Interviewer: A lone phenylalanine is the only aromatic residue at this site on a GRAM domain-containing protein from the Asgard group. The target's sequence is: MFKKKSKIILEKFPEEDIIKKQVGANCFGQESKGLRQIRGNGVLILTDEELFFEYWVPEREIHIPIKSINAIEKTKWHLKKTKGRPLLKVNYFNDEGEEDSIAWWVNDVQEWVNVLERKILSS

The starting nanobody, numbered sequentially along its chain like the target, is: QVQLQESGGGLVQAGGSLRLSCTASGRTDIIYRVGWFRQAPGKEREFVATVLLINGNMDYADSVKGRFTISRDNAKNTVYLQMNSLKPEDTAVYYCAAQTSVIGKGSEYFDYWGQGTQVTVSS

Predicted structure:
């Protein structure tokens, strides 16, 4: 089931545009949407234009333009939730110009941090 | 290898304005974020404002939003803090700091610091 959903999500981007991806990334939610969010799995994709995430269920997309990103962090906690492991946290400005943050569990947090930082600094 | 020099501090009446300047010298090509921090006597250093130099993204502490404006003049390697509607609780030593990455936002992530400039707001 999720293999097919993940393939459909990945096909939204030309393969050559995908710099890094993580199938089964676990999203801890956006700070702006409050503390009552439930963690959800999906696909995390980095391109030259954006950091993109889509939940498997419900099929909700989150688009974070690279130019909107203010900082990257490694943290164990986000929205009072934890997996006891470092999370990839991104601080950014949303479409309304307000500060927001979002965090994921990913397989190799440090590699995500390194690749994302290089993209931010080159933009 | 980066030096930062603050200027523009002084004594001002409540409701008044001041403009702080921070001029960078040395290896200015490695500076990605410049921030203003402040420390009042007997208190911990606190974040005031930052600007990410590559894209101009600005961030402010809630206590100064709408009153303070950070800006930059890249040709002069200078960042400014315009402080309006000053209050006695804004009294502090104001520090300019530079960050050579986009990892983290707290003061512990800033590698280079100025000497500080005193701002005193009388009631």
């Amino acid at each position: 089931m999720f293999k097919k959903k993940s393939k459909i999500i990945l096909e939204k981007f030309p393969e050559e545009d995908i710099i890094k991806k993580q199938v089964g990334a676990n999203c801890f939610g956006q700070e702006s949407k409050g503390l009552r969010q439930i963690r959800g799995n999906g696909v995390l994709i980095l391109t030259d234009e954006e950091l993109f995430f889509e939940y498997w269920v419900p099929e909700r997309e989150i688009h974070i333009p690279i130019k909107s990103i203010n900082a990257i962090e490694k943290t164990k906690w986000h929205l009072k939730k934890t997996k006891g492991r470092p999370l990839l946290k991104v601080n950014y400005f949303n479409d309304e110009g307000e500060e927001d943050s979002i965090a994921w569990w990913v397989n190799d947090v440090q590699e995500w941090v390194n690749v994302l930082e290089r993209k931010i600094l080159s933009s | 290898q980066v030096q930062l020099q603050e200027s523009g501090g002084g004594l001002v009446q409540a409701g008044g304005s001041l403009r702080l300047s921070c001029t960078a010298s040395g290896r200015t090509d490695i500076i990605y974020r410049v921030g203003w921090f402040r420390q009042a006597p007997g208190k911990e250093r606190e974040f005031v404002a930052t600007v990410l130099l590559i894209n101009g993204n600005m961030d402010y502490a809630d206590s100064v939003k709408g009153r303070f404006t950070i800006s930059r003049d890249n040709a002069k390697n200078t960042v400014y803090l315009q402080m309006n509607s000053l209050k006695p609780e804004d009294t502090a030593v104001y520090y300019c700091a530079a960050q050579t990455s986009v990892i983290g936002k707290g003061s512990e992530y800033f590698d280079y610091w100025g000497q500080g400039t005193q701002v005193t707001v009388s009631s």

How do they meet?

Designer: That phenylalanine, F93, lies in the target's strands, as do N70, I72 and E99. Nearby, a helix presents E117, I120 and L121. The binder's CDR1 hydrogen-bonds to N70, CDR2 reaches K67 and F93, and CDR3 pairs with the backbone of I72 while leaning on the helix. All structures and binding effects here are computed, not measured.

Interviewer: Pick the word for the predicted binding of I103R+K105S: stronger or weaker?

Designer: Much weaker. In CDR3, I103 originally rests against target I72 and E117, and K105 against A71. The mutant has no reliable pose, so I can only suspect that these spots prefer nonpolar contact.

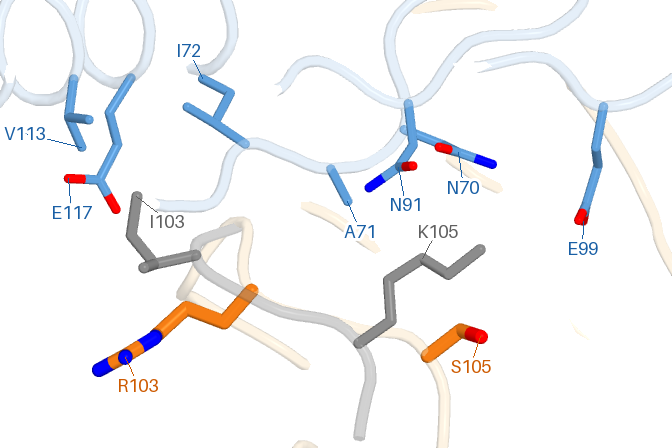
I103R+K105S near target A71, I72 and E117, with old side chains gray, new ones orange and target residues blue. Only one of the repeated predictions is pictured each time, with dashes for its possible hydrogen bonds; only those that persist from model to model count as bonds in the text.

Interviewer: Would M58Y bind less well than the running best, still the starting design?

Designer: No, about as well, by prediction. Methionine and tyrosine at this CDR2 position both only graze target F93, so the ring has little to work with. M58 stays.

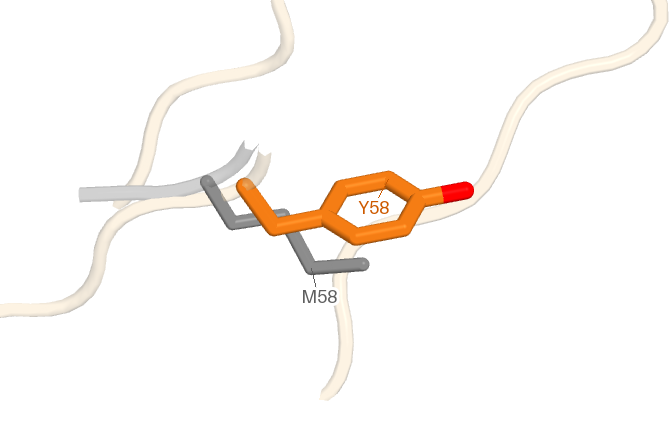
M58Y, with no target residue close enough to draw.

Interviewer: Should I expect N57F+K105L to boost binding?

Designer: Yes, a boost is likely. In CDR2, N57 touches target F93 and hydrogen-bonds to the backbone of K67 and I69. Phenylalanine trades those bonds for broad packing against K67, S68, N70 and F93. L105 keeps the contact with target A71, without lysine's charge. Binder V102 and I103 stop packing against I72, though I103 gains V113. Added nonpolar contact may explain the gain, but I cannot divide the credit. Both replacements enter the running best.

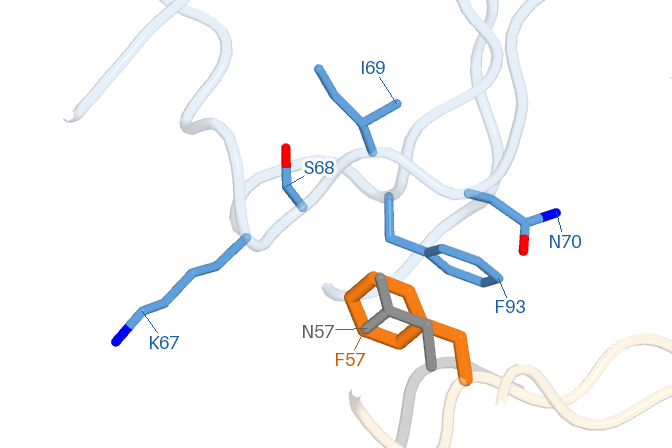
N57F beside target K67, S68, I69, N70 and F93.

Interviewer: Predict the consequence of I30S+M58I for target engagement.

Designer: Probably no change. Position 30 in CDR1 makes no lasting contact with either side chain, and I58 merely brushes target F93, as methionine does. Both seem peripheral, and neither replacement is kept.

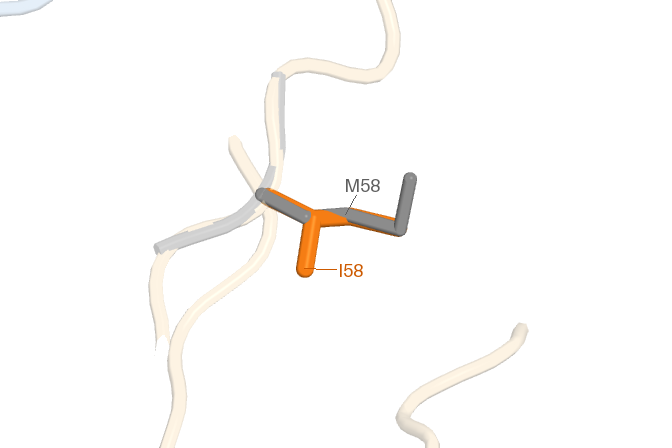
M58I, with no target residue within drawing range.

Interviewer: Could N55R raise affinity?

Designer: Yes, it likely does. N55 in CDR2 hydrogen-bonds to the backbone of target K67. Arginine preserves that bond, lies against K67 and adds a hydrogen bond to S123, although binder I54 loses its packing on I120. A long side chain with several donors seems suited to spanning this gap. R55 joins the running best.

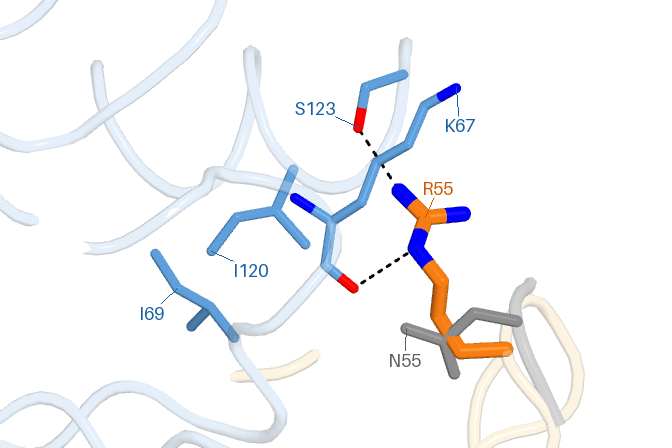
N55R among target K67, I69, I120 and S123.

Interviewer: Is R33Y+D59K predicted to be stronger or weaker?

Designer: Far weaker. R33 in CDR1 bonds to both the backbone and side chain of target N70, while tyrosine retains only the backbone bond. In CDR2, K59 turns aspartate's like-charge encounter with target E99 into a salt bridge. That looks helpful, so I suspect the loss of arginine, but the two are not separated.

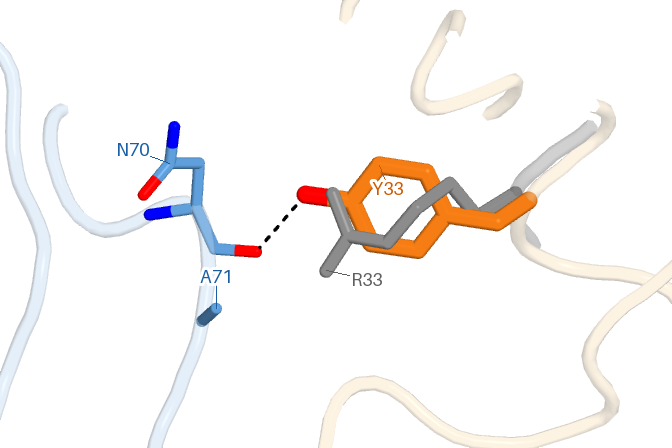
R33Y beside target N70 and A71.

Interviewer: Would S101Y bind less well than the running best?

Designer: Yes, far less well in the model. S101 in CDR3 only skims target E117, and with tyrosine no trustworthy pose emerges. Perhaps the loop cannot accommodate a large ring there.

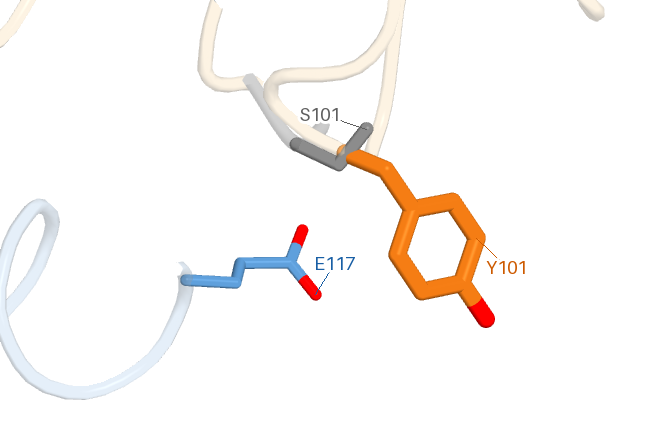
S101Y near target E117.

Interviewer: Should I expect a boost from L52Q+I54V?

Designer: No, expect a steep decline. In CDR2, L52 rests on target N70, whereas glutamine scarcely reaches I69 and N70. Shortening I54 removes its faint contact with target I120 and L121. CDR3 also regains packing on I72 but loses contacts with V113 and E117, so these residues may help seat the whole binder.

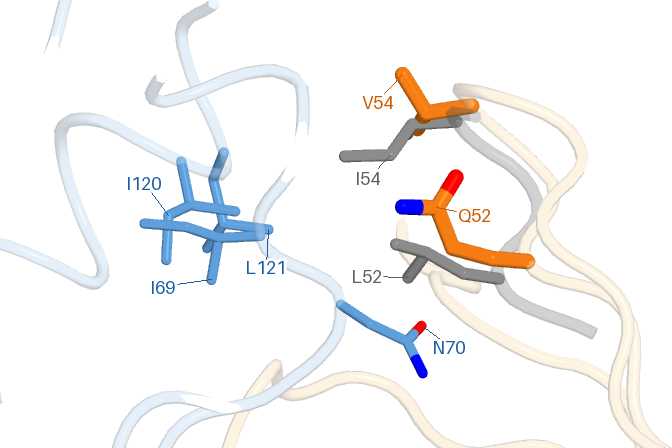
L52Q+I54V near target I69, N70, I120 and L121.

Interviewer: What do you predict for F57N+G104N?

Designer: Probably much weaker engagement, with no dependable pose. The mutant gives up the ring covering target S68, I69, N70 and F93. It also adds a side chain at G104, where CDR3 pairs backbone to backbone with target I72 and room may be scarce. Either could be responsible.

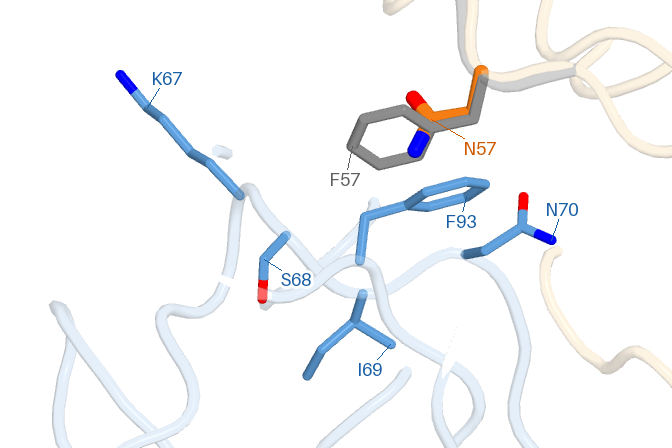
F57N near target K67, S68, I69, N70 and F93, with the mutant laid onto the earlier design's pose.

Interviewer: Could D59T+I103V boost binding?

Designer: Yes, it likely does. Threonine removes the negative charge beside target E99 and settles against both E99 and F93. The smaller V103 keeps isoleucine's contacts with target V113 and E117 and adds I72. Less repulsion and a closer fit are both plausible reasons, and the pair goes into the running best.

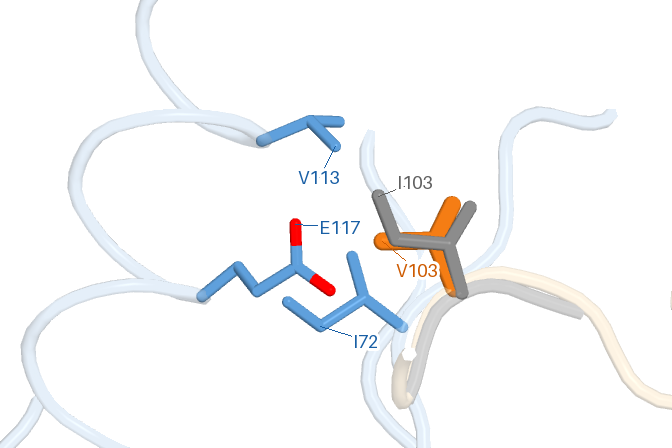
I103V beside target I72, V113 and E117.

Interviewer: Stronger or weaker for R33K+T59G?

Designer: Much weaker, the prediction says. Lysine preserves both of arginine's bonds to target N70. Glycine, however, forfeits threonine's packing on F93 and E99, only grazing F93 and G97. Binder F57 also slips off I69 and N70, and R55 loses S123. The contacts point toward position 59, without clearing lysine.

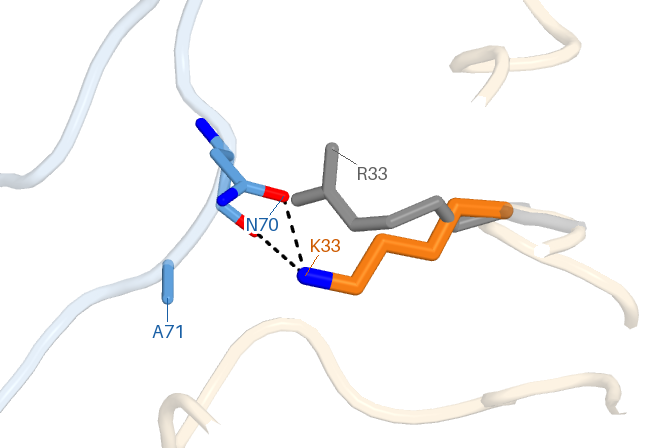
R33K near target N70 and A71, with the old binder laid onto the new pose.

Interviewer: Would F57N+T59D bind less well than the running best?

Designer: Yes, predicted binding falls sharply. Asparagine touches only target F93, abandoning the stretch from K67 to N70, and aspartate again puts a like charge beside E99. Binder L52 loses N70, and R55 loses S123. This double reversion supports keeping F57 and T59 as a pair.

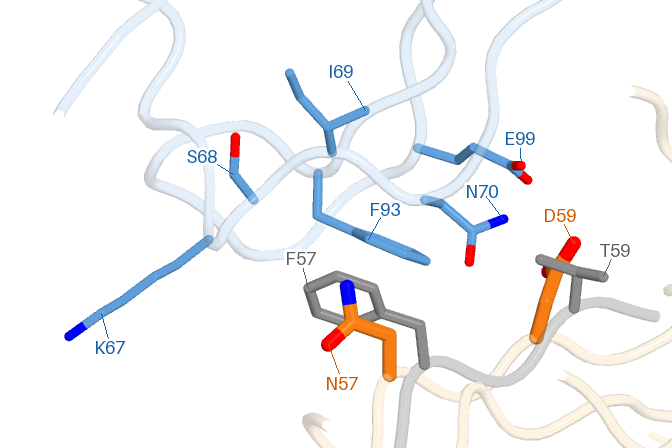
F57N+T59D near target K67, S68, I69, N70, F93 and E99.

Interviewer: Should I expect R55Y+L105N to help?

Designer: No, expect a large decline. R55 now bonds to target S123 and the backbone of K67 and I120. Tyrosine still touches all three but bonds only to I120. N105 exchanges leucine's packing on target A71 for glancing contact with N70, A71 and N91, and binder F57 loses I69 and N70. Both ends of the interface seem to loosen.

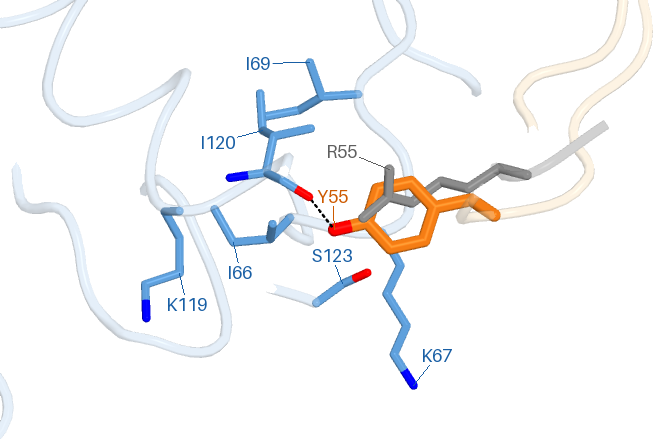
R55Y among target K67, I69, I120 and S123.

Interviewer: Predict how L52V+F57M affects engagement.

Designer: Probably weaker engagement, though not drastically. Valine hardly reaches target N70, where leucine sits snugly. Methionine covers most of phenylalanine's patch but misses K67, and binder V103 loses I72, V113 and E117. Being hydrophobic is apparently not enough, and shape may matter too.

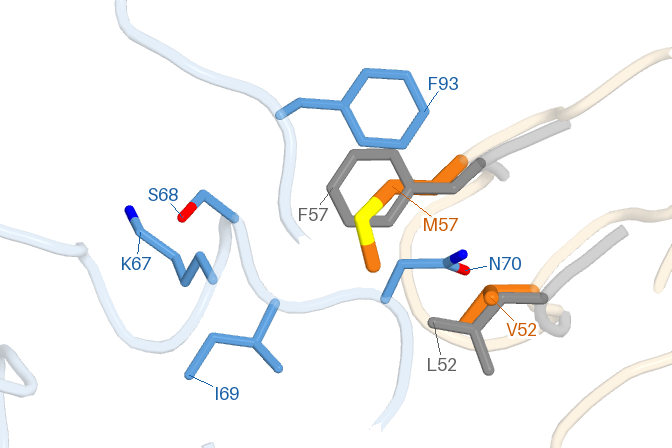
L52V+F57M near target K67, S68, I69, N70 and F93.

Interviewer: Could S101R improve affinity?

Designer: No, it likely reduces it greatly. Arginine turns serine's slight contact with target E117 into a salt bridge, but binder V102 loses its backbone bond to I72 and its packing on E117, and T59 leaves F93. Taken with the tyrosine result, this suggests that bulk at 101 displaces CDR3.

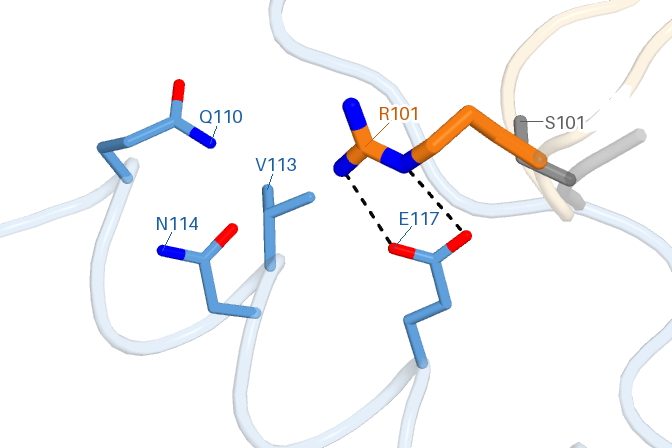
S101R near target Q110, V113, N114 and E117.

Interviewer: And V102N, stronger or weaker?

Designer: Predicted to be far weaker. Valine nestles against target E117, I120 and L121 while its backbone bonds to I72 and E117. Asparagine only brushes E117, and binder V103 takes over the pairing with I72, which G104 loses. A polar side chain seems unwelcome on this greasy patch, and the loop appears to shift register.

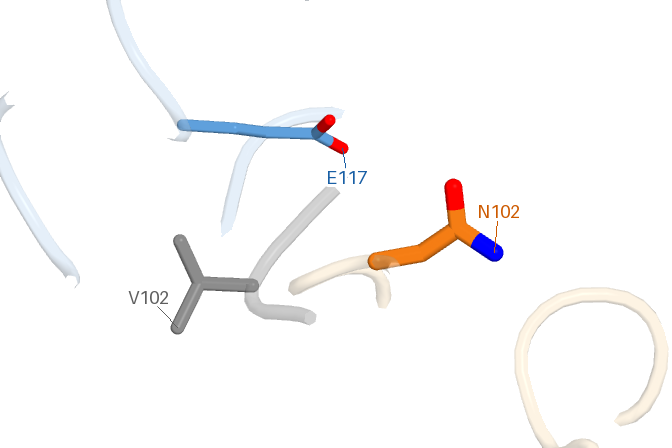
V102N near target E117, with the old binder laid onto the new pose.

Interviewer: Which design comes out best overall?

Designer: N55R+N57F+D59T+I103V+K105L, predicted to bind far better than the start, with a confidently modelled interface. Its sequence is: QVQLQESGGGLVQAGGSLRLSCTASGRTDIIYRVGWFRQAPGKEREFVATVLLIRGFMTYADSVKGRFTISRDNAKNTVYLQMNSLKPEDTAVYYCAAQTSVVGLGSEYFDYWGQGTQVTVSS

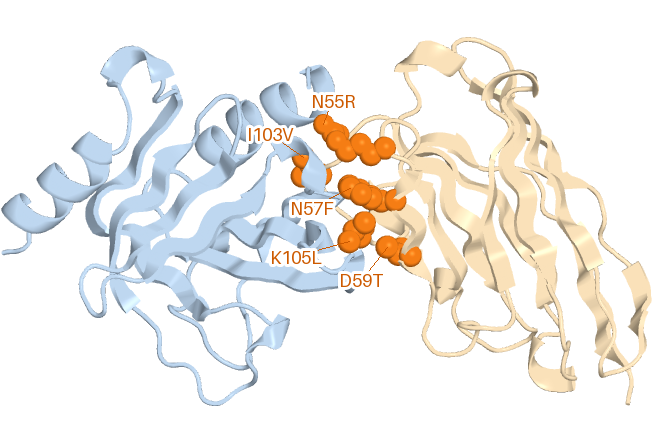
The whole final complex, with the target pale blue, the binder pale orange and side chains that differ from the start as orange spheres.

Interviewer: So what does this target want from a binder?

Designer: In CDR3, the predictions favor backbone pairing with target I72 through V102 and G104, with valine at 102 against I120 and L121. They favor a small residue at 101, a compact hydrophobic one at 103, and leucine over target A71 at 105.

Elsewhere, they favor arginine at 55 bridging target K67, I120 and S123, an aromatic ring at 57 spanning K67 to N70 and F93, and neutral threonine at 59 beside E99. R33 and L52 are best retained against target N70, while positions 30 and 58 look tolerant. Of these preferences, only those at 55, 101 and 102 rest on single replacements.

They disfavor bulk at 101, a polar side chain at 102, negative charge beside target E99, and salt bridges gained at the expense of existing hydrogen bonds and packing.